The target is a LexA repressor DNA-binding domain-containing protein from Actinomycetes.

Target sequence: MALLNGAQGRDEVPHVREIYAEEKRRRDVQRQRAAQRRQRAGELADEHAEASREYVARVWAETGEGPTWRELASALGVEGPLASAMIDTLHRRGVLTSTKEPRSLAVTPGPADDE

Starting antibody Fv, numbered sequentially along each chain: VH: EVQLVQSGAEVKKPGASVKVSCKASGYTSDLLFSYWVRQAPGQGLEWIGEISLNYGDTNFNEKFKSRATLTVDTSTSTAYLELSSLRSEDTAVYYCARQNAEYYWGQGTLVTVSS VL: DIQMTQSPSSLSASVGDRVTITCKASQNIKSVVAWFQQKPGKAPKGLIYSGSNLQSGVPSRFSGSGSGTDFTLTISSLQPEDFATYYCQQHYDLPITFGQGTKVEIK

Modelled complex:
């Protein structure tokens, strides 16, 4: 109700334009922040792709199973809300594979590898 | 062998919602992303969004973000796309796909939106 | 958003021909491109992921190459069953985007 005391404006068409402009600006800011978060996850995936391969391969060699994704994130020093986004990006890019089974995180096999 | 079997064709009126299912069989526990693509008659492929099977995180094409919902029932290995506020331009074949390095596709579900 | 532009939009070729289809990304996507085949009335089928990795069960006459922004799908000796539309897809960043498709017709 306090918002209405200065805007009894049946004759205040410019106020309506300002309201629409403010809503658009808020949506634009939210869109920009979401894009920045996606960009940061992509940058982290680029930065850590090789270290991820090395760590995951080493855990397999030492234990016979994979690390958890949280163990990988910790080993890479990536924390907070971006860790799962980075690891999903590594999967989407085909760097890593996993299943629903515990400790299944693995390096994606290469094409026609002789290993 | 991975098989993705989708629910049958749907005919809907504008403003309604549709829910398409995608049941995975075979080695589907090895597939991390469930994502959805549609193809309007005579047109190319359009990505709708994805759900991470390990974490439940969803990502959407901005075009669909306000109208699309993705869920998974892990007990039945079934993914779902729900699309609300349907319009005639939503008439398309809707495909589920799963990705874990390799890509596997369902047979498609025709959704027709007409008055 | 990353735009994927395929060329040509269609082509005709004879059995045994070498066919190349190109895809250009609007920005550097390293080698993170997939290729799909779609026959009329059928779902897409995965051929190539991550630029050059042949999906299991796909004949070796299919190959993918390229990095950065320019990518190529090659069919070394076209077969009658290769009549289809082919799509590239980048899987580097969200949103996932496809090329507009290339229709291959057998003469």
């Amino acid at each position: 109700m306090a918002l209405l005391n200065g805007a009894q404006g049946r004759d205040e068409v410019p106020h309506v334009r300002e309201i629409y402009a403010e809503e658009k600006r808020r949506r634009d800011v939210q869109r920009q922040r979401a894009a920045q978060r996606r960009q940061r996850a992509g940058e982290l995936a680029d930065e850590h792709a090789e270290a991820s391969r090395e760590y995951v391969a080493r855990v397999w060699a030492e234990t016979g199973e994979g690390p958890t994704w949280r163990e990988l994130a910790s080993a890479l020093g990536v924390e907070g809300p971006l860790a799962s986004a980075m690891i999903d990006t590594l999967h989407r890019r085909g760097v890593l594979t996993s299943t629903k089974e515990p400790r299944s995180l693995a390096v994606t096999p290469g094409p026609a590898d002789d290993e | 062998e991975v098989q993705l079997v989708q629910s049958g064709a749907e005919v809907k009126k504008p403003g309604a919602s549709v829910k398409v299912s995608c049941k995975a069989s075979g080695y589907t526990s090895d597939l991390l992303f469930s994502y959805w693509v549609r193809q309007a008659p005579g047109q190319g492929l359009e990505w709708i969004g994805e759900i991470s099977l390990n974490y439940g995180d969803t990502n959407f094409n901005e075009k669909f973000k306000s109208r699309a919902t993705l869920t998974v029932d892990t007990s039945t290995s079934t993914a779902y796309l729900e699309l609300s506020s349907l319009r005639s331009e939503d008439t398309a074949v809707y495909y589920c796909a799963r990705q874990n390095a390799e890509y596997y596709w369902g047979q498609g579900t025709l959704v027709t939106v007409s008055s | 958003d990353i735009q994927m532009t395929q060329s040509p939009s269609s082509l005709s070729a004879s059995v045994g021909d070498r066919v190349t289809i190109t895809c250009k990304a609007s920005q550097n996507i390293k080698s993170v491109v997939a290729w799909f085949q779609q026959k009329p009335g059928k779902a897409p089928k995965g051929l190539i992921y991550s630029g050059s990795n042949l999906q299991s069960g796909v004949p070796s006459r299919f190959s993918g190459s390229g990095s950065g922004t320019d990518f190529t799908l090659t069919i070394s000796s076209l077969q009658p069953e290769d009549f289809a539309t082919y799509y590239c897809q980048q899987h580097y960043d969200l949103p996932i985007t496809f090329g507009q498709g290339t229709k291959v017709e057998i003469k």

All structures and binding effects described here are computed, not measured.

## Design 1

Under heavy-chain L32N, F33D and N100H, predicted affinity for the target goes down sharply. The complex cannot be modelled reliably, so the new contacts are unknown. In the starting antibody, heavy-chain L32 and F33 flank target H91, and heavy-chain N100 hydrogen-bonds to the backbone of target S98. F33D also puts an acid near target D88, a plausible source of repulsion. The starting antibody remains the template.

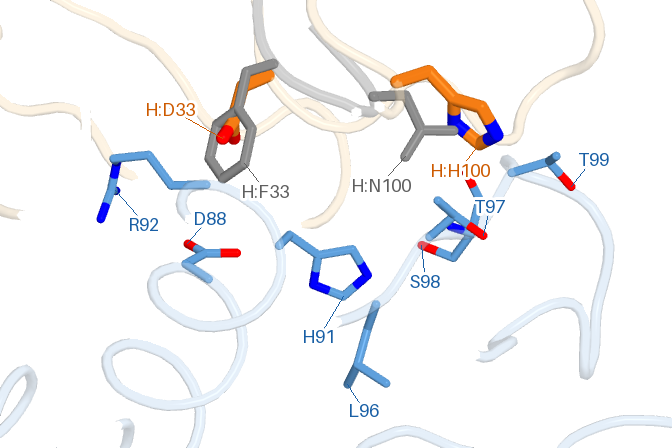
Heavy-chain N100H and F33D laid onto the earlier pose near target D88, H91, R92 and S98, with old side chains gray, new ones orange and target residues blue. Throughout, dashed lines are the polar contacts of just the one model drawn; the description keeps to bonds found in a majority of the models.

## Design 2

Incorporating heavy-chain L32Y is predicted to boost affinity. The leucine rests against target H91 and S98. The tyrosine keeps the H91 contact and reaches target D88, packing against it and donating a hydrogen bond, which probably accounts for the gain. Elsewhere, heavy-chain E62 forms a salt bridge with target R31. This CDR-H1 substitution joins the template.

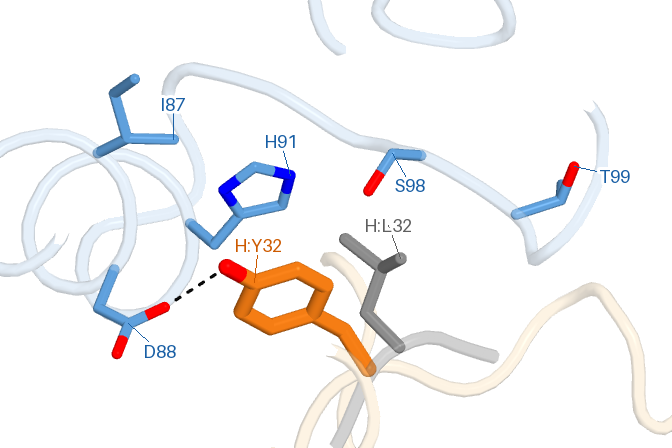
Heavy-chain L32Y beside target D88, H91 and S98.

## Design 3

Heavy-chain F33H and Y55S are scored with light-chain H91R. Predicted verdict: neutral. Heavy-chain H33 stays against target H91 and R92 but leaves D88, while heavy-chain S55 trades packing on target W69 and D88 for a hydrogen bond to D88. Light-chain R91 lies against target R92 without the histidine's bond to its backbone. Gains and losses may cancel, and the template is unchanged.

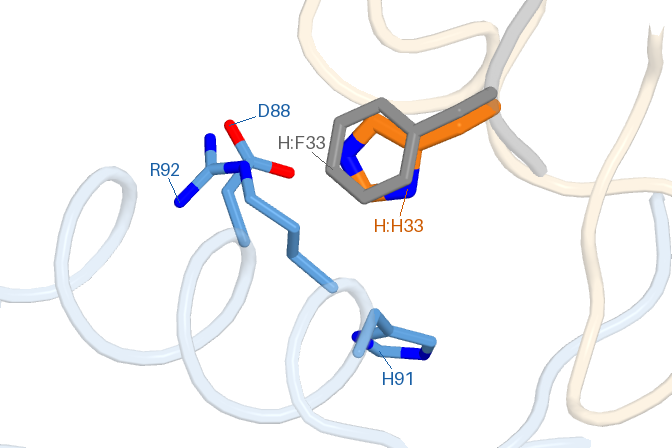
Heavy-chain F33H with target D88, H91 and R92.

## Design 4

In the presence of heavy-chain F33H and D57Y and light-chain S31N, modelled binding appears diminished. Heavy-chain H33 hydrogen-bonds to target D88, and D57Y removes a negative charge beside it, both seemingly helpful. However, heavy-chain E50 now sits near that same acid, and light-chain H91 loses its bond to the target R92 backbone, which may outweigh the benefits. Light-chain position 31 has no stable contact either way. Nothing is kept.

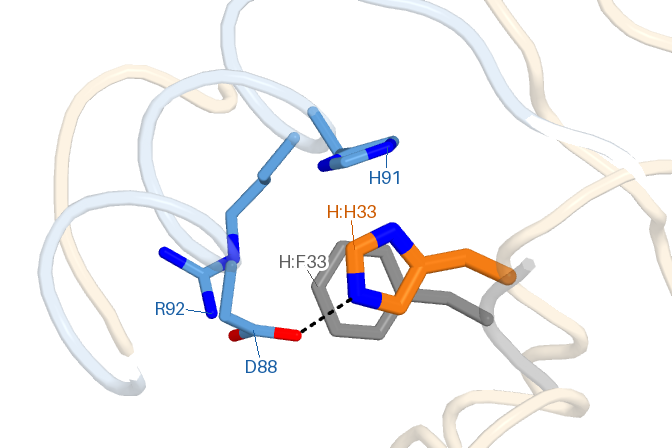
Heavy-chain F33H near target D88, H91 and R92.

## Design 5

Under light-chain L94K, computed affinity falls steeply. The CDR-L3 leucine packs against target R92, whereas the lysine variant yields no dependable model of the complex. A likely reason is that a positive charge replaces a nonpolar surface right beside an arginine. The template keeps its leucine.

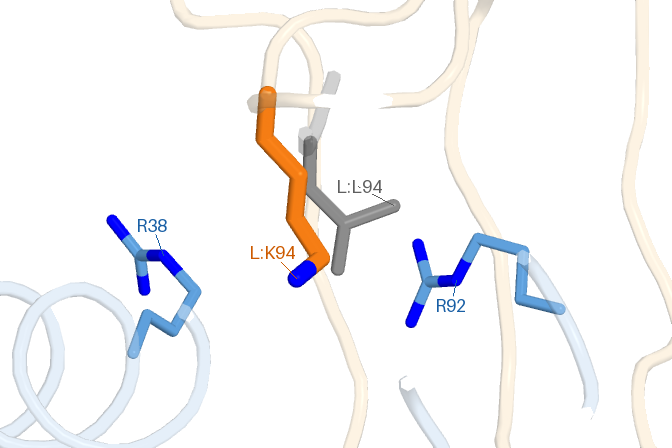
Light-chain L94K with target R38 and R92.

## Design 6

Incorporating heavy-chain N100T with light-chain Y49F and L94F is expected to reduce affinity greatly. In the template, heavy-chain N100 contacts target T97 and the S98 backbone, while light-chain Y49 and L94 meet target T108 and R92, respectively. The shorter threonine may miss the backbone hydrogen bond, but the variant's placement is too uncertain to tell. All three are dropped.

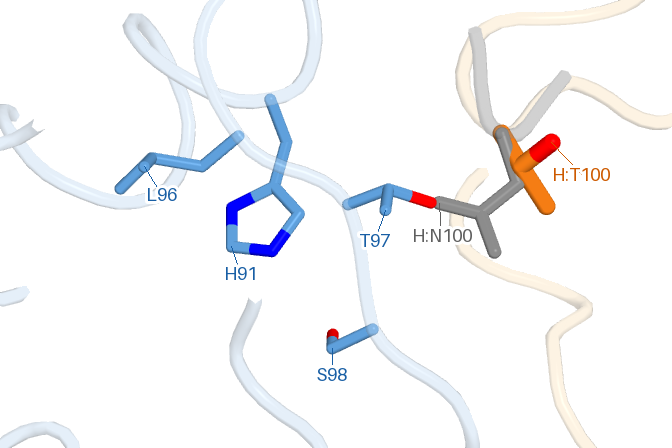
Heavy-chain N100T among target H91, L96, T97 and S98.

## Design 7

Light-chain N53K, H91Q and L94E are scored together. Predicted verdict: a large loss. The original light-chain residues all touch the target: N53 at P111, H91 at R93 and the R92 backbone, and L94 at R92. A glutamate might be expected to pair with target R92, but no trustworthy complex emerges, and the cause cannot be assigned to one substitution. The template stands.

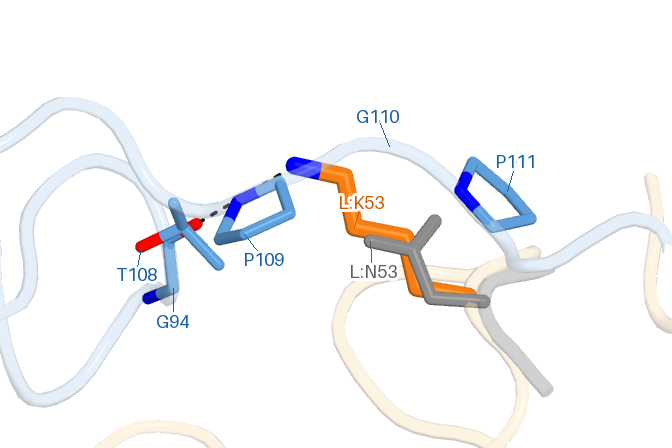
Light-chain N53K near target G94, T108 and P111.

## Design 8

In the presence of heavy-chain S29D, Y32P and S52N, predicted binding appears much diminished. In the template, heavy-chain S29 contacts target T99, and heavy-chain S52 grazes target D88. Proline removes the tyrosine's contacts with target D88 and H91 and restricts the backbone, so it may distort CDR-H1. There is no reliable structure to confirm this, and the set is discarded.

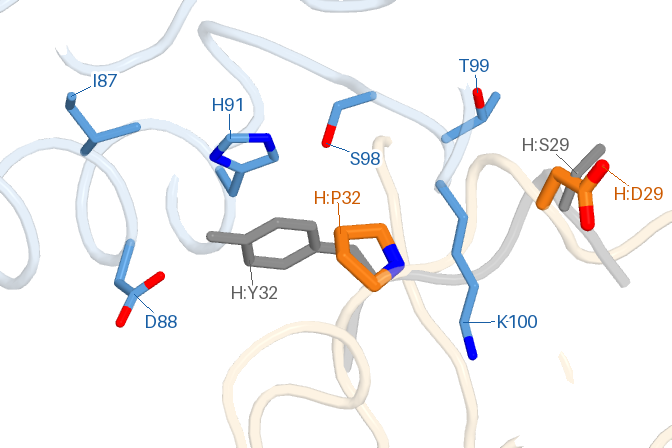
Heavy-chain S29D and Y32P with target D88, H91, T99 and K100.

## Design 9

Under heavy-chain L31G, F33H and Y55S, predicted affinity goes up. Each new residue makes less contact: G31 gives up a faint touch on target S98, H33 keeps only target R92, and S55 merely brushes target D88. Heavy-chain Y32, however, gains packing against target W69 and S98, perhaps because smaller neighbours let it settle.

Design 3 shares F33H and Y55S, so the difference could lie in adding heavy-chain L31G, retaining light-chain H91, or both. All three substitutions enter the template.

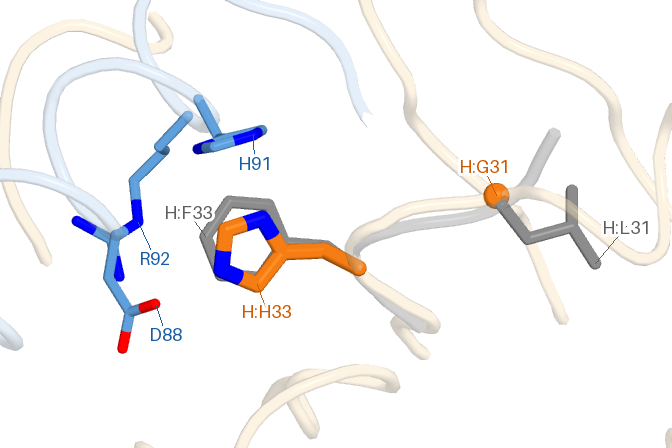
Heavy-chain F33H and L31G with target D88, H91 and R92.

## Design 10

Incorporating light-chain S31N is not expected to alter affinity appreciably. Neither serine nor asparagine at this CDR-L1 position holds a contact with the target. A hydrogen bond appears between heavy-chain S55 and target D88, without evident benefit. The template is unchanged.

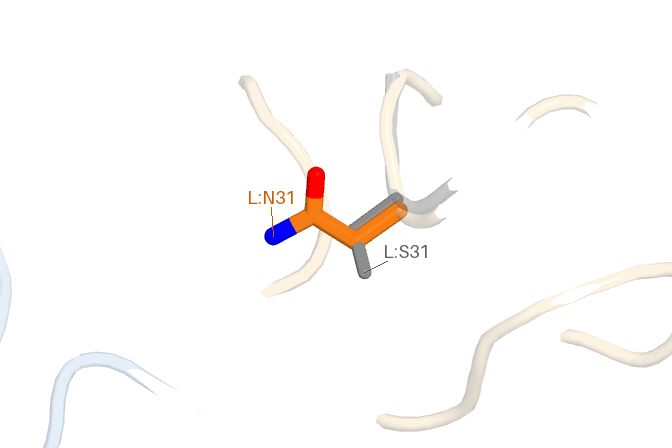
Light-chain S31N, with no target residue close enough to draw.

## Design 11

Heavy-chain S52D, S55N and N100R are scored together. Predicted verdict: a large loss. Heavy-chain D52 brings a negative charge up to target D88, and heavy-chain R100 loses the asparagine's hold on target T97 and the S98 backbone. The antibody shifts: heavy-chain Y32 leaves target W69 and D88, while heavy-chain N55 skims target R37 and heavy-chain D57 forms a salt bridge with it. Repulsion and the bulky arginine may both contribute. None is retained.

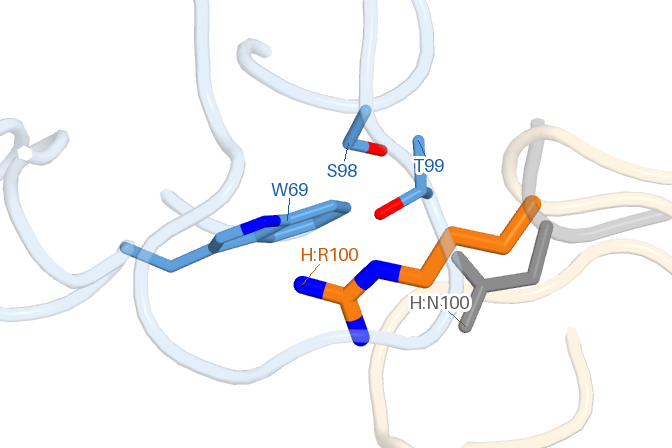
Heavy-chain N100R near target W69, S98 and T99, with the old binder laid onto the new pose.

## Design 12

In the presence of heavy-chain Y32W and N100T and light-chain V32K, computed binding appears diminished. Tryptophan keeps only target H91 among the tyrosine's partners, and threonine loses the bond to the target S98 backbone. Light-chain K32 adds salt bridges with target D113 and E115 and bonds to the target R93 backbone, which light-chain S50 releases. These additions apparently fail to cover the losses, so the template stays.

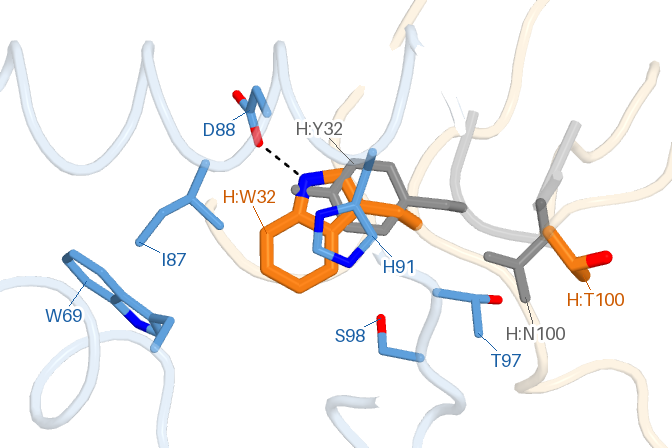
Heavy-chain Y32W and N100T with target W69, D88, H91, T97 and S98.

## Design 13

Under heavy-chain Y32H with light-chain Y49L and L94F, modelled affinity goes down. The histidine only grazes target S98, and light-chain L49 no longer reaches target T108. Light-chain F94 keeps target R92 but loses R38. Target R92 also loses its salt bridge with heavy-chain E50 and its packing with light-chain I96, suggesting that the larger ring may disturb this site. The substitutions are set aside.

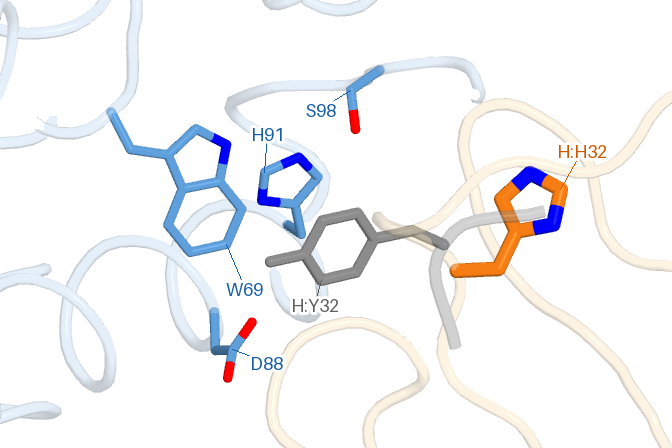
Heavy-chain Y32H with target W69, D88, H91 and S98.

## Design 14

Incorporating heavy-chain S29H and E50W with light-chain Y92H is predicted to reduce affinity. E50W removes the salt bridge to target R92 and offers no lasting contact in return. Light-chain H92 still holds target R93 but lacks the tyrosine's hydrogen bond and packing with target D46. Heavy-chain H29 picks up target T99, while heavy-chain Y32 lets go of target D88. The lost polar contacts probably dominate, and the template is kept.

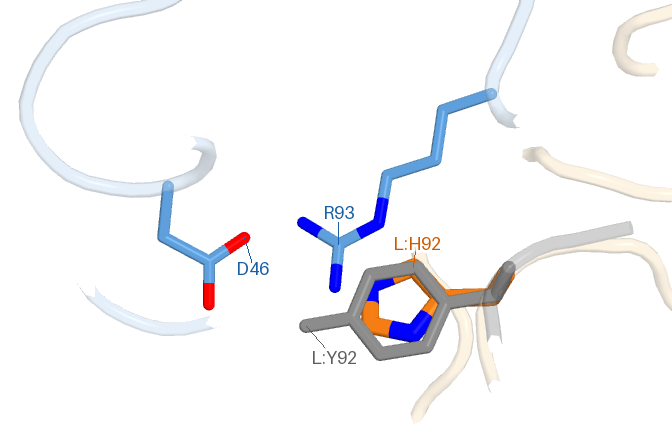
Light-chain Y92H with target D46 and R93.

## Design 15

Heavy-chain Y32G and N54G are scored with light-chain S31N. Predicted verdict: gain. The glycines surrender the tyrosine's broad contacts and most of the asparagine's contact with target W69. In exchange, heavy-chain S52 and S55 both hydrogen-bond to target D88, and heavy-chain H33 packs against it. Less bulk may let the loops close in, with serine hydroxyls taking over the tyrosine's role.

Light-chain N31 still has no stable contact and is neutral alone in design 10, so the glycines are the likelier cause. All three join the template.

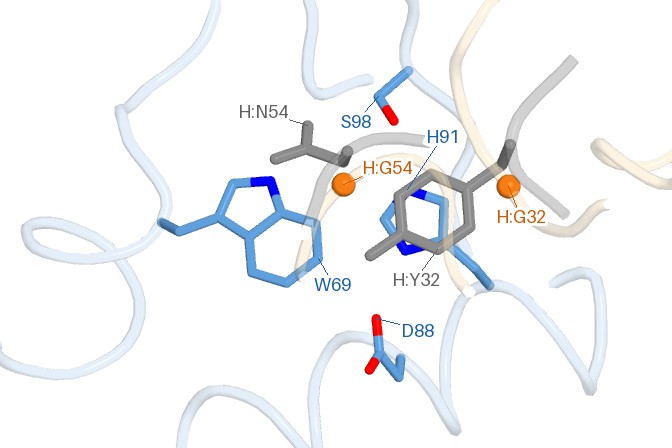
Heavy-chain Y32G and N54G with target W69, D88, H91 and S98.

## Design 16

In the presence of heavy-chain S52G, predicted binding appears diminished. Glycine lacks the hydroxyl that bonds to target D88. New backbone hydrogen bonds, from heavy-chain T28 to target K100 and from heavy-chain G31 to target H91 and S98, do not compensate. As a lone substitution, this supports a role for the serine's hydrogen bond, and the template retains it.

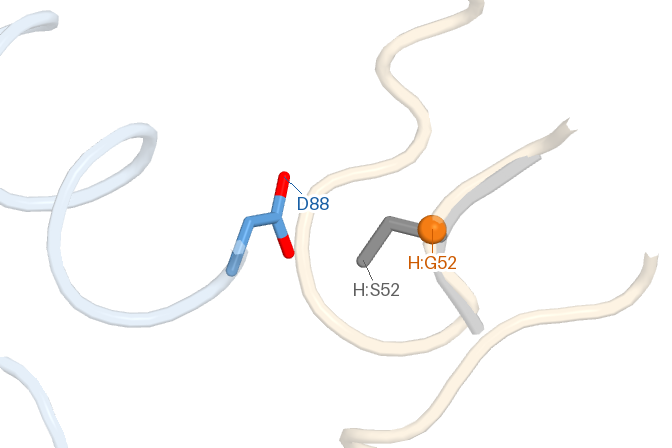
Heavy-chain S52G beside target D88.

## Design 17

Under light-chain S50D, H91T and I96Q, computed affinity holds about steady. Light-chain D50 swaps a bond to the target R93 backbone for packing on target G94. Light-chain T91 preserves the bond to the target R92 backbone, while light-chain Q96 loses contact with that arginine. A new salt bridge between light-chain D93 and target R93 may offset the losses. The template does not change.

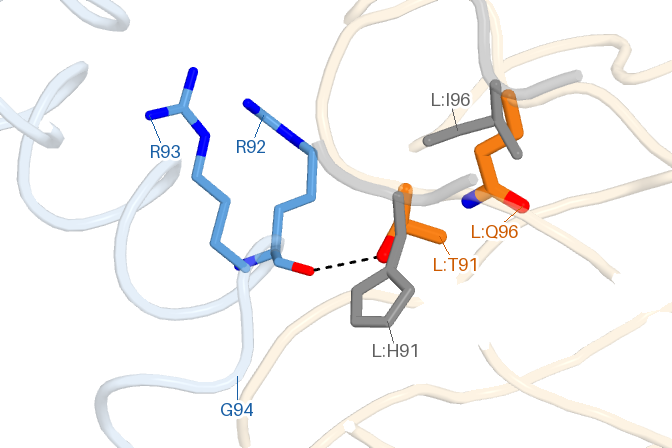
Light-chain H91T and I96Q with target R92, R93 and G94.

## Design 18

Incorporating heavy-chain G31N and N59Y with light-chain S50E is predicted to reduce affinity substantially. Both heavy-chain positions go from marginal to extensive contact: N31 with target S98, T99 and K100, and Y59 with target R38 and D88.

On the light chain, E50 rests on target G94 instead of bonding to the R93 backbone, Y49 leaves target T108, and H91 loses both target R93 and its bond to the R92 backbone. That last bond survives in design 17 and may matter, but the contacts do not fully explain so large a drop. Nothing is carried forward.

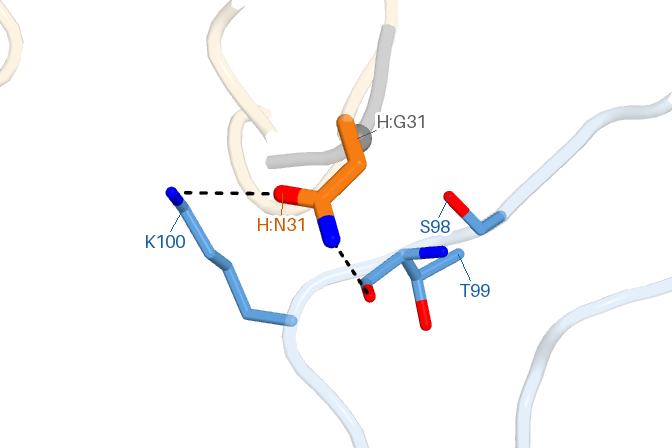
Heavy-chain G31N with target S98, T99 and K100.

## Resulting antibody

Design 15 is the best overall, with far better predicted binding than the start and a confidently modelled interface. It carries heavy-chain L31G, L32G (by way of tyrosine), F33H, N54G and Y55S, plus light-chain S31N.

Final sequence: VH: EVQLVQSGAEVKKPGASVKVSCKASGYTSDGGHSYWVRQAPGQGLEWIGEISLGSGDTNFNEKFKSRATLTVDTSTSTAYLELSSLRSEDTAVYYCARQNAEYYWGQGTLVTVSS VL: DIQMTQSPSSLSASVGDRVTITCKASQNIKNVVAWFQQKPGKAPKGLIYSGSNLQSGVPSRFSGSGSGTDFTLTISSLQPEDFATYYCQQHYDLPITFGQGTKVEIK

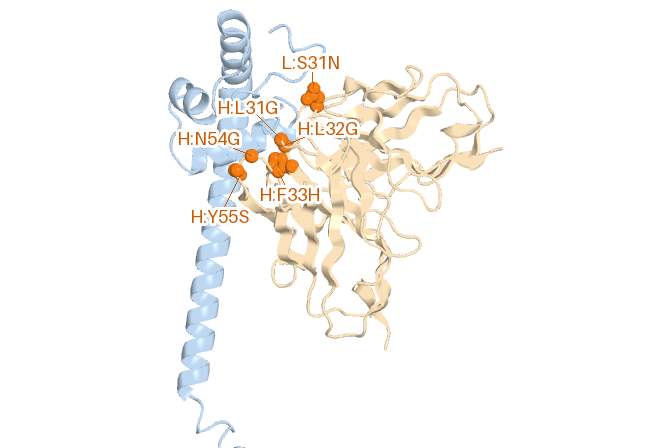
The final complex, with the target pale blue, the binder pale orange and side chains that differ from the start as orange spheres.

## What the predictions favor

Around target D88, the predictions favor neutral hydrogen-bond donors with little bulk nearby: serines at heavy-chain 52 and 55, histidine at 33, and glycines at 31, 32 and 54. Tyrosine at heavy-chain 32 is another way to reach this acid. The glycines arrive in combinations, so their individual value is uncertain.

At target R92, they favor an acid at heavy-chain 50, leucine at light-chain 94, and a light-chain 91 side chain that bonds to the target backbone, such as histidine or threonine. Light-chain Y92 spans target D46 and R93, heavy-chain N100 holds the target S98 backbone, and light-chain Y49 covers target T108. All three look worth keeping, although they are replaced only alongside other residues.

The clearest things to avoid are lysine at light-chain 94 and loss of the hydroxyl at heavy-chain 52. Combined substitutions also argue against new acids near target D88 and proline at heavy-chain 32. Extra contacts elsewhere do not appear to raise predicted affinity when the bonds to target D88 or R92 are lost.